The target was 2-amino-4-hydroxy-6-hydroxymethyldihydropteridine pyrophosphokinase from Riesia.

Target sequence: MKKLQIAYISVGSNLNNPIYQADRSIISMRNIPDTDLISVSSYYRTKPIGNSNQPDYLNAVVSIKTQLSPKVLLSYIQKIEFKQGRTRTKEKWTSRTLDLDILLYGNMMVKEKNLVIPHPELKNRYFLLYMIYKEDPNLIFPDGQSILDMMNKCQKVSFSVLKKNPL

Starting nanobody, numbered sequentially along the chain: QVQLVESGGGLVQAGGSLRLSCAASGSILTGRLMGWYRQAPGKERELVAAIYTVISITYYADSVKGRFTISRDNAKNTVYLQMNSLKPEDTAVYYCAAIPSLGRKRYWGQGTQVTVSS

A model of the two together, with the target as the first chain:
């Protein structure tokens, strides 16, 4: 029997009504085969990275329990991104309708050319670490560091709530 | 850090073919999309073709459909653009791009010149 693993998926959007896009993506993730959605964080506003005149981003974290391998899971979430992006007819790919990324997958370390777990940016994004901490304060990373250790090493930044979600 | 290096540009007669390559190095593993843009003199840079890193879904601009093919070699971390039936209006600097997640800016190569003579 395939083992069930808990995975954390980041949700990002800065285009075409980000709250609506996040809500739709959650419905779609519930339909991923061999996968159960466990929780959805509140939605938070963050500023875009880099020198651009882009709208603020919505960010959230979703936890799931899955039998899918990391690579197969990634293929499903990329299909969700693509389908939601296709509803635009005139927009450039300079802003994102929806971004879905695997942050963590069980206690695995994966380093492949197109898939790295833990996600390499996770350690630099205080708000992502915070959202994971709220879900599991006792989480231990594959390298043995606690979620609190990771948060303490990360530069704290302020962020604001767009929409509260129940746990 | 992501670095993108294009190759394969040059001068070709109308009706000819070229194959562009984009070798990616560094931590491109969080990028979900790679693609090719082009910029002709006096025009805005436009998306030509894009490909997802895991799934076999591709995107093409209407002006190149049926003539251009994007492909990838994940083992070499390289994306290719096969350009067939080239026209003078395909003349441009072609840029490889990696389109990441989590609000990071797009990464660009330095560009490679494609010139199609009539």
């Amino acid at each position: 029997m395939k083992k069930l693993q808990i995975a954390y998926i980041s949700v990002g959007s800065n285009l075409n009504n980000p709250i609506y896009q996040a809500d739709r993506s959650i419905i779609s993730m519930r339909n991923i085969p061999d996968t159960d959605l466990i929780s959805v964080s509140s939605y938070y506003r963050t500023k875009p990275i880099g020198n651009s005149n882009q709208p603020d981003y919505l960010n959230a974290v979703v936890s799931i329990k899955t039998q899918l391998s990391p690579k197969v899971l990634l293929s499903y979430i990329q299909k969700i991104e693509f389908k939601q992006g296709r509803t635009r007819t005139k927009e450039k790919w300079t802003s994102r309708t929806l971004d879905l990324d695997i942050l963590l997958y069980g206690n695995m370390m994966v380093k492949e050319k197109n898939l790295v777990i833990p996600h390499p940016e996770l350690k630099n994004r205080y708000f992502l670490l915070y959202m994971i901490y709220k879900e599991d304060p006792n989480l231990i990373f594959p390298d043995g560091q606690s979620i609190l250790d990771m948060m303490n090493k990360c530069q704290k930044v302020s962020f604001s709530v767009l929409k509260k979600n129940p746990l | 850090q992501v670095q993108l290096v294009e190759s394969g540009g040059g001068l070709v007669q109308a009706g000819g073919s070229l194959r562009l390559s984009c070798a990616a190095s560094g931590s491109i593993l969080t990028g979900r999309l790679m693609g090719w843009y082009r910029q002709a003199p006096g025009k805005e840079r436009e998306l030509v073709a894009a490909i997802y890193t895991v799934i076999s879904i591709t995107y093409y601009a209407d002006s190149v459909k049926g003539r251009f093919t994007i492909s990838r070699d994940n083992a070499k971390n390289t994306v290719y653009l096969q350009m067939n039936s080239l026209k003078p209006e395909d003349t441009a600097v072609y840029y490889c791009a990696a389109i990441p997640s989590l609000g990071r800016k797009r990464y660009w190569g330095q560009g490679t010149q494609v010139t199609v003579s009539s």

All structures and outcomes were computed rather than measured, and are best read as plausible estimates.

The first mutant carried S101R in CDR3. The starting nanobody could not be placed reliably on the target, so the serine had no assignable partners. The mutant underperformed in silico. Its placement was also uncertain, leaving no contacts to explain the result.

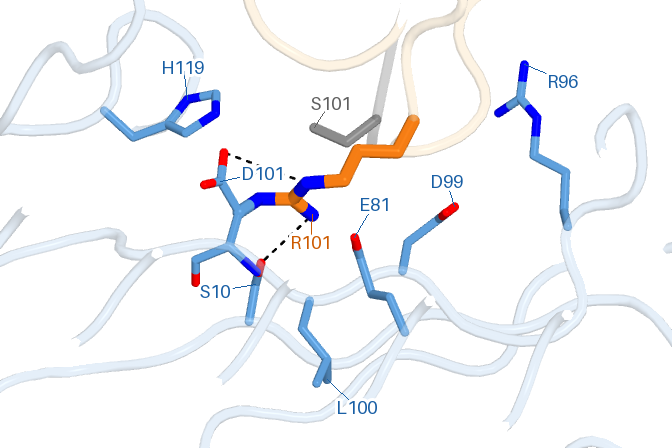
S101R near target E81, D99, D101 and H119, with the old side chain gray, the new one orange and target residues blue. Dashes in these pictures mark polar contacts in a single prediction; the text counts only contacts that most of the models share.

In CDR1, G31L replaced a glycine whose partners were likewise unknown. The calculation strongly favored this mutant, which became the running best. The nanobody now adopted a defined pose, with the backbone of L31 hydrogen-bonded to target N114. Since this contact used the main chain, leucine may have helped by restricting a flexible loop.

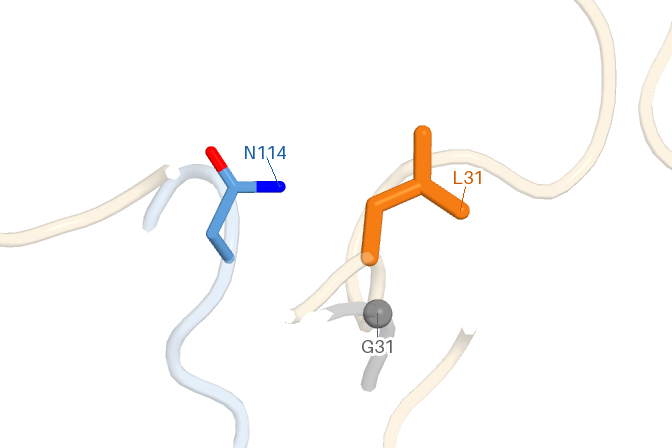
G31L beside target N114.

R104H changed a CDR3 arginine that lay against target Y57 and hydrogen-bonded to target N59. Predicted binding was essentially unchanged, and arginine was retained. Histidine rested on target P48, I49 and Y57 and formed hydrogen bonds with the I49 backbone and Q54, while binder L29 lost its backbone bond to target L115. Gains and losses apparently balanced.

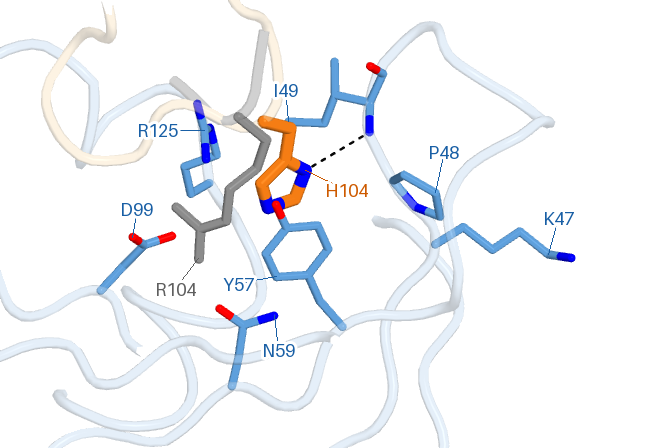
R104H among target P48, I49, Y57 and N59.

S101N altered a serine that now hydrogen-bonded to target D101 and H119 and nestled against the latter. The modelled interface deteriorated sharply, and the replacement was dropped. No reliable pose remained, suggesting that the longer amide could not substitute for the hydroxyl.

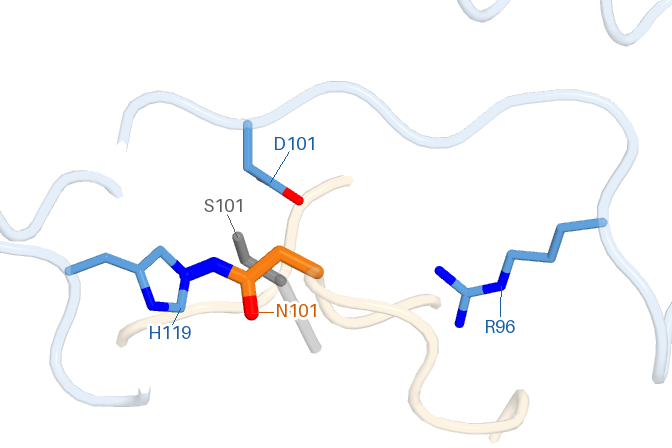
S101N near target R96, D101 and H119.

R32K exchanged a CDR1 arginine that touched target E81 and formed salt bridges with E81 and D99. The mutant was predicted to bind much more tightly and was carried forward with G31L. Lysine kept those contacts, adding a salt bridge to target D101 and a hydrogen bond to the target L100 backbone. Its compact ammonium group probably fitted this acidic cluster better than the broad guanidinium. Elsewhere, binder A50 met target W93, while binder L29 and N74 lost hydrogen bonds to target L115 and K113.

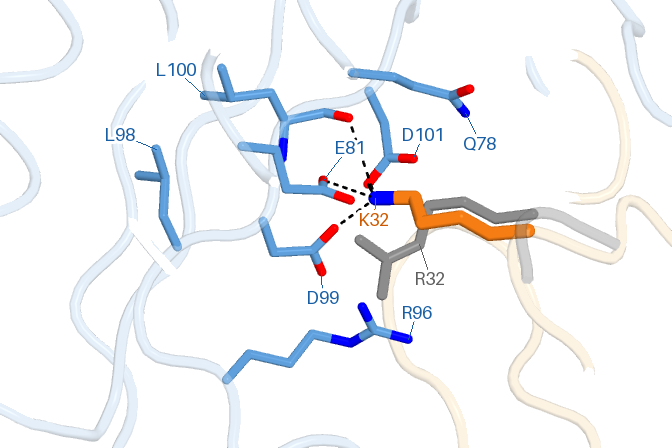
R32K with target E81, D99, L100 and D101.

R104H was tested on this new background, where the arginine touched target I49 and paired with E121 but lay near the like charge of R125. The calculation showed no clear preference, so the running best stood. Histidine made the same contacts as before, and binder Y59 replaced A50 against target W93. Relief of repulsion may have offset the lost salt bridge.

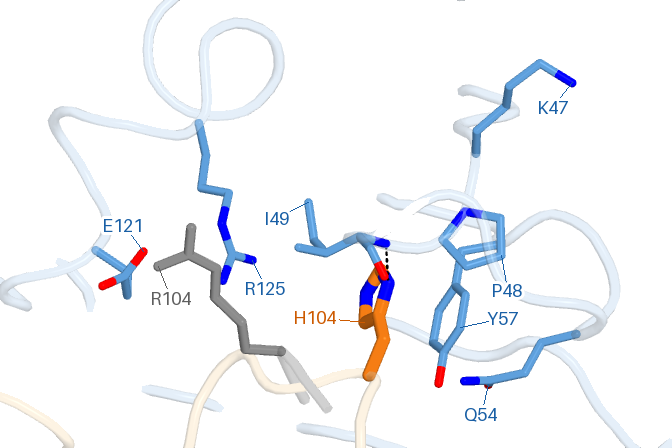
R104H with target I49, Q54, Y57, E121 and R125.

S101N was also repeated, with the serine still bonded to target D101 and H119. It underperformed the running best by a wide margin in silico. Asparagine touched both residues but hydrogen-bonded to neither, and binder L102 lost contact with target L103. The site seemed to require the geometry of serine as well as its polarity.

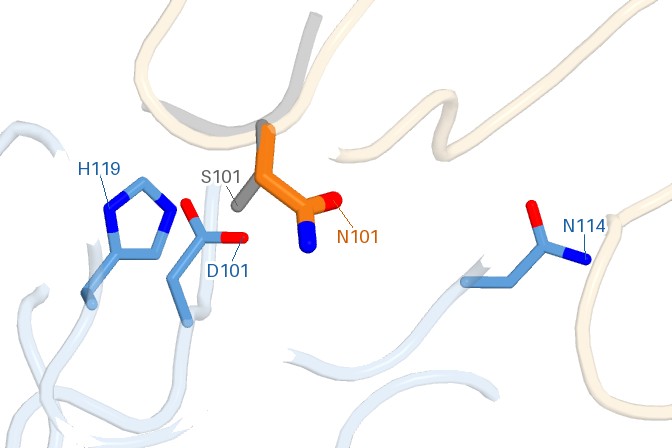
S101N beside target D101, N114 and H119.

S101F put an aromatic ring in place of the same hydrogen-bonding hydroxyl. This replacement was heavily disfavored by the calculation. Phenylalanine contacted target L74, D101, N114 and H119, and binder N74 regained its backbone bond to target K113. Broader packing apparently could not compensate for losing the serine's hydrogen bonds.

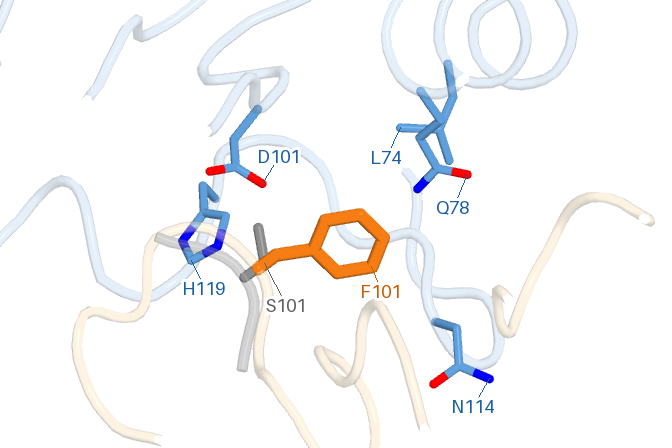
S101F among target L74, D101, N114 and H119.

In CDR2, T53H enlarged a threonine that rested on target N114. Much weaker binding was predicted, and threonine stayed. Histidine hydrogen-bonded to target Q78 and the N114 backbone, and binder L29, T30 and V54 gained contacts. However, binder L31 lost its bond to N114, and binder L102 left target L103. The ring may have displaced interactions worth more than those it created.

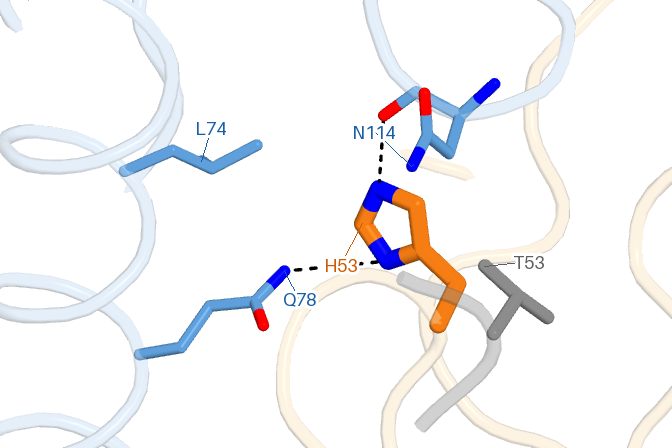
T53H with target L74, Q78 and N114.

I57Y replaced a CDR2 isoleucine lying against K79 and F82 on a target helix. The modelled interface deteriorated, and the mutant was set aside. Tyrosine touched the same residues, so the contacts did not explain the decline, although its bulk evidently brought no new partner.

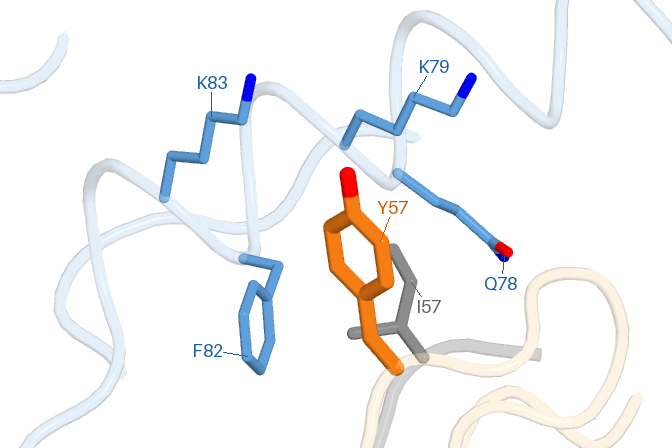
I57Y beside target K79 and F82.

I99E introduced a charge at a CDR3 position that touched target W93. The mutant performed on a par with the running best in silico and was not adopted. Glutamate hydrogen-bonded to target S95, while binder Y59 took up contact with W93, perhaps making up for the missing isoleucine.

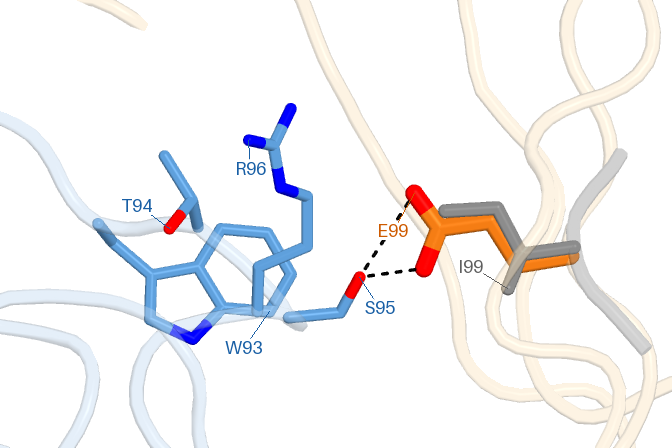
I99E near target W93 and S95.

R106N shortened a CDR3 arginine that leaned on target T94. The modelled interface neither improved nor deteriorated appreciably, and arginine remained. Asparagine found no consistent partner, which implied that the T94 contact contributed little.

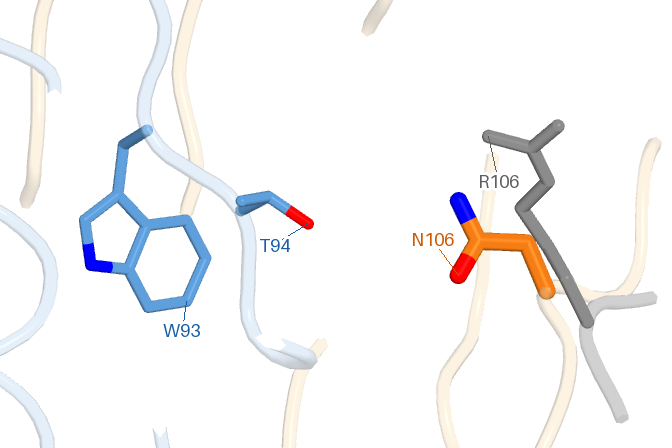
R106N near target W93 and T94.

S56G removed a CDR2 side chain that had no persistent contact with the target. This mutant outperformed the running best in silico and succeeded it. Glycine also stayed clear of the target, but binder framework residue N74 now touched target K113 and hydrogen-bonded to its backbone and to N114, while binder T53 left N114. The effect was presumably indirect, with glycine allowing the loop to settle differently.

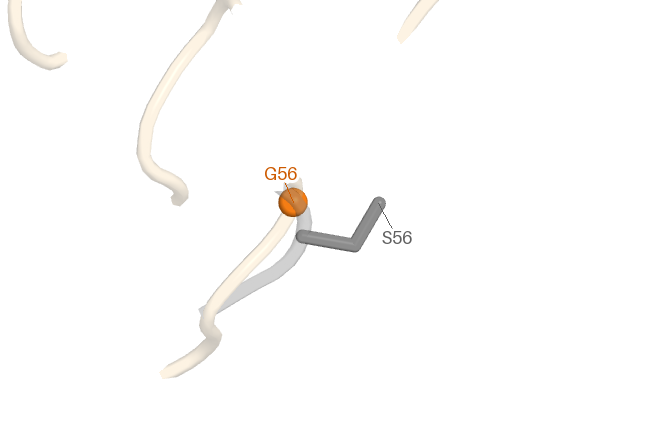
S56G, with no target residue close enough to be drawn.

Y52L changed a CDR2 tyrosine that lay across target Q78, E81 and F82 and hydrogen-bonded to E81. The calculation strongly disfavored it, and tyrosine was kept. Leucine touched target Q78, F82 and W93 but not E81. Binder V54 shifted from target K71 and N114 to S75 and Q78, and binder I57 lost target K79. The ring and its hydroxyl probably held CDR2 in register along the helix.

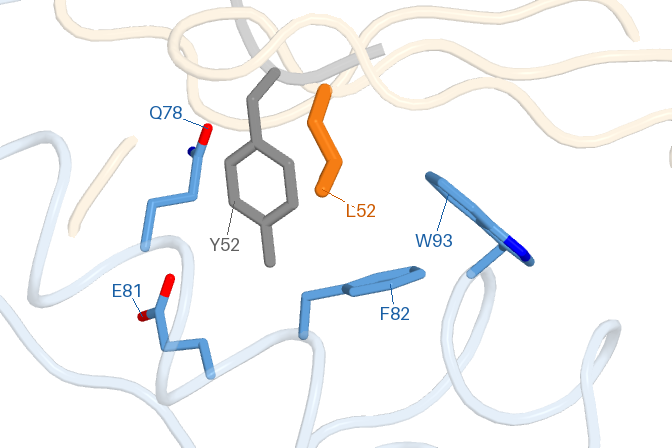
Y52L among target Q78, E81, F82 and W93.

G103T added a side chain at a CDR3 glycine that lacked a regular partner. Predicted binding stayed about level, leaving the running best in place. Threonine touched target E121, binder L29 reached target P120, and binder R104 paired with target D99. These gains may have been cancelled by lost packing of binder K32 on target E81 and binder N74 on target K113.

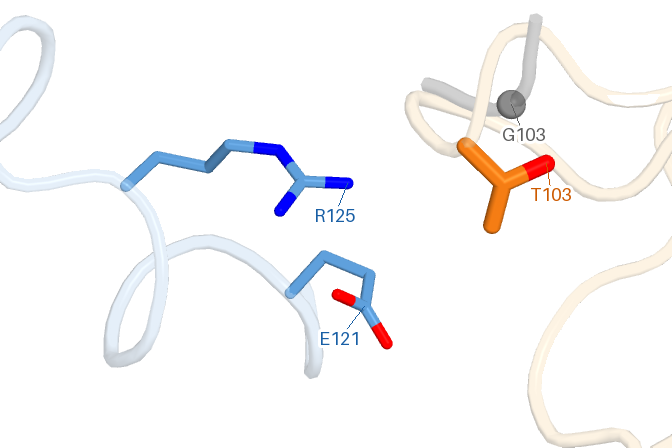
G103T beside target E121 and R125.

I55T placed a hydroxyl where a CDR2 isoleucine contacted target S75 and Q78. The calculation was indifferent, and the replacement was not retained. Threonine sat against target L74 and S75 and hydrogen-bonded to Q78, suggesting that this partly polar surface accepted either branched side chain.

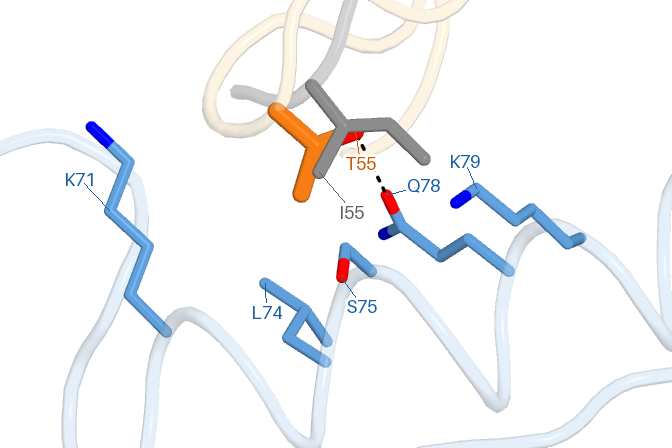
I55T with target L74, S75 and Q78.

I28T altered a CDR1 isoleucine with no lasting target contact. The mutant roughly matched the running best in silico and was not taken forward. Threonine was equally unengaged, as would be expected outside the interface.

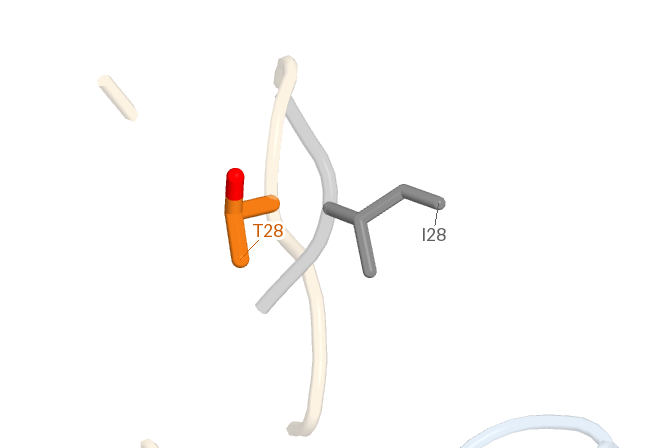
I28T, with no target residue within drawing distance.

The best design overall combined G31L, R32K and S56G. It had a confidently modelled interface and far outperformed the starting nanobody in silico.

Final sequence: QVQLVESGGGLVQAGGSLRLSCAASGSILTLKLMGWYRQAPGKERELVAAIYTVIGITYYADSVKGRFTISRDNAKNTVYLQMNSLKPEDTAVYYCAAIPSLGRKRYWGQGTQVTVSS

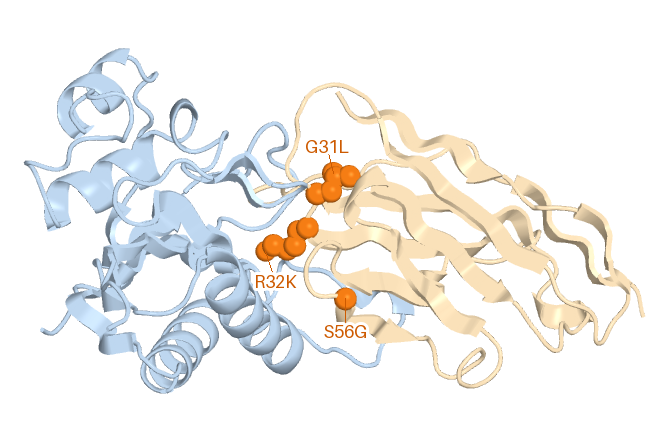
The whole final complex, with the target pale blue, the binder pale orange and side chains differing from the start shown as orange spheres.

Taken together, the predictions favored a binder that met the target's acidic residues with closely fitted polar groups: lysine at position 32 for target E81, D99 and D101, serine at 101 for target D101 and H119, and tyrosine at 52 for target E81 and the surrounding helix. In the final model, binder V54, I55, I57 and Y59 also covered that helix, L102 bonded through its backbone to target D101 and R125, and framework N74 and N77 held target K113 and N114. Leucine at binder position 31 and glycine at 56 were preferred, probably for their effects on loop shape, whereas positions 28, 55, 99, 103, 104 and 106 tolerated the replacements tried without clear benefit. The predictions argued against enlarging binder S101, introducing rings at 53 or 57, or trading Y52 for leucine, even where the replacement made new contacts.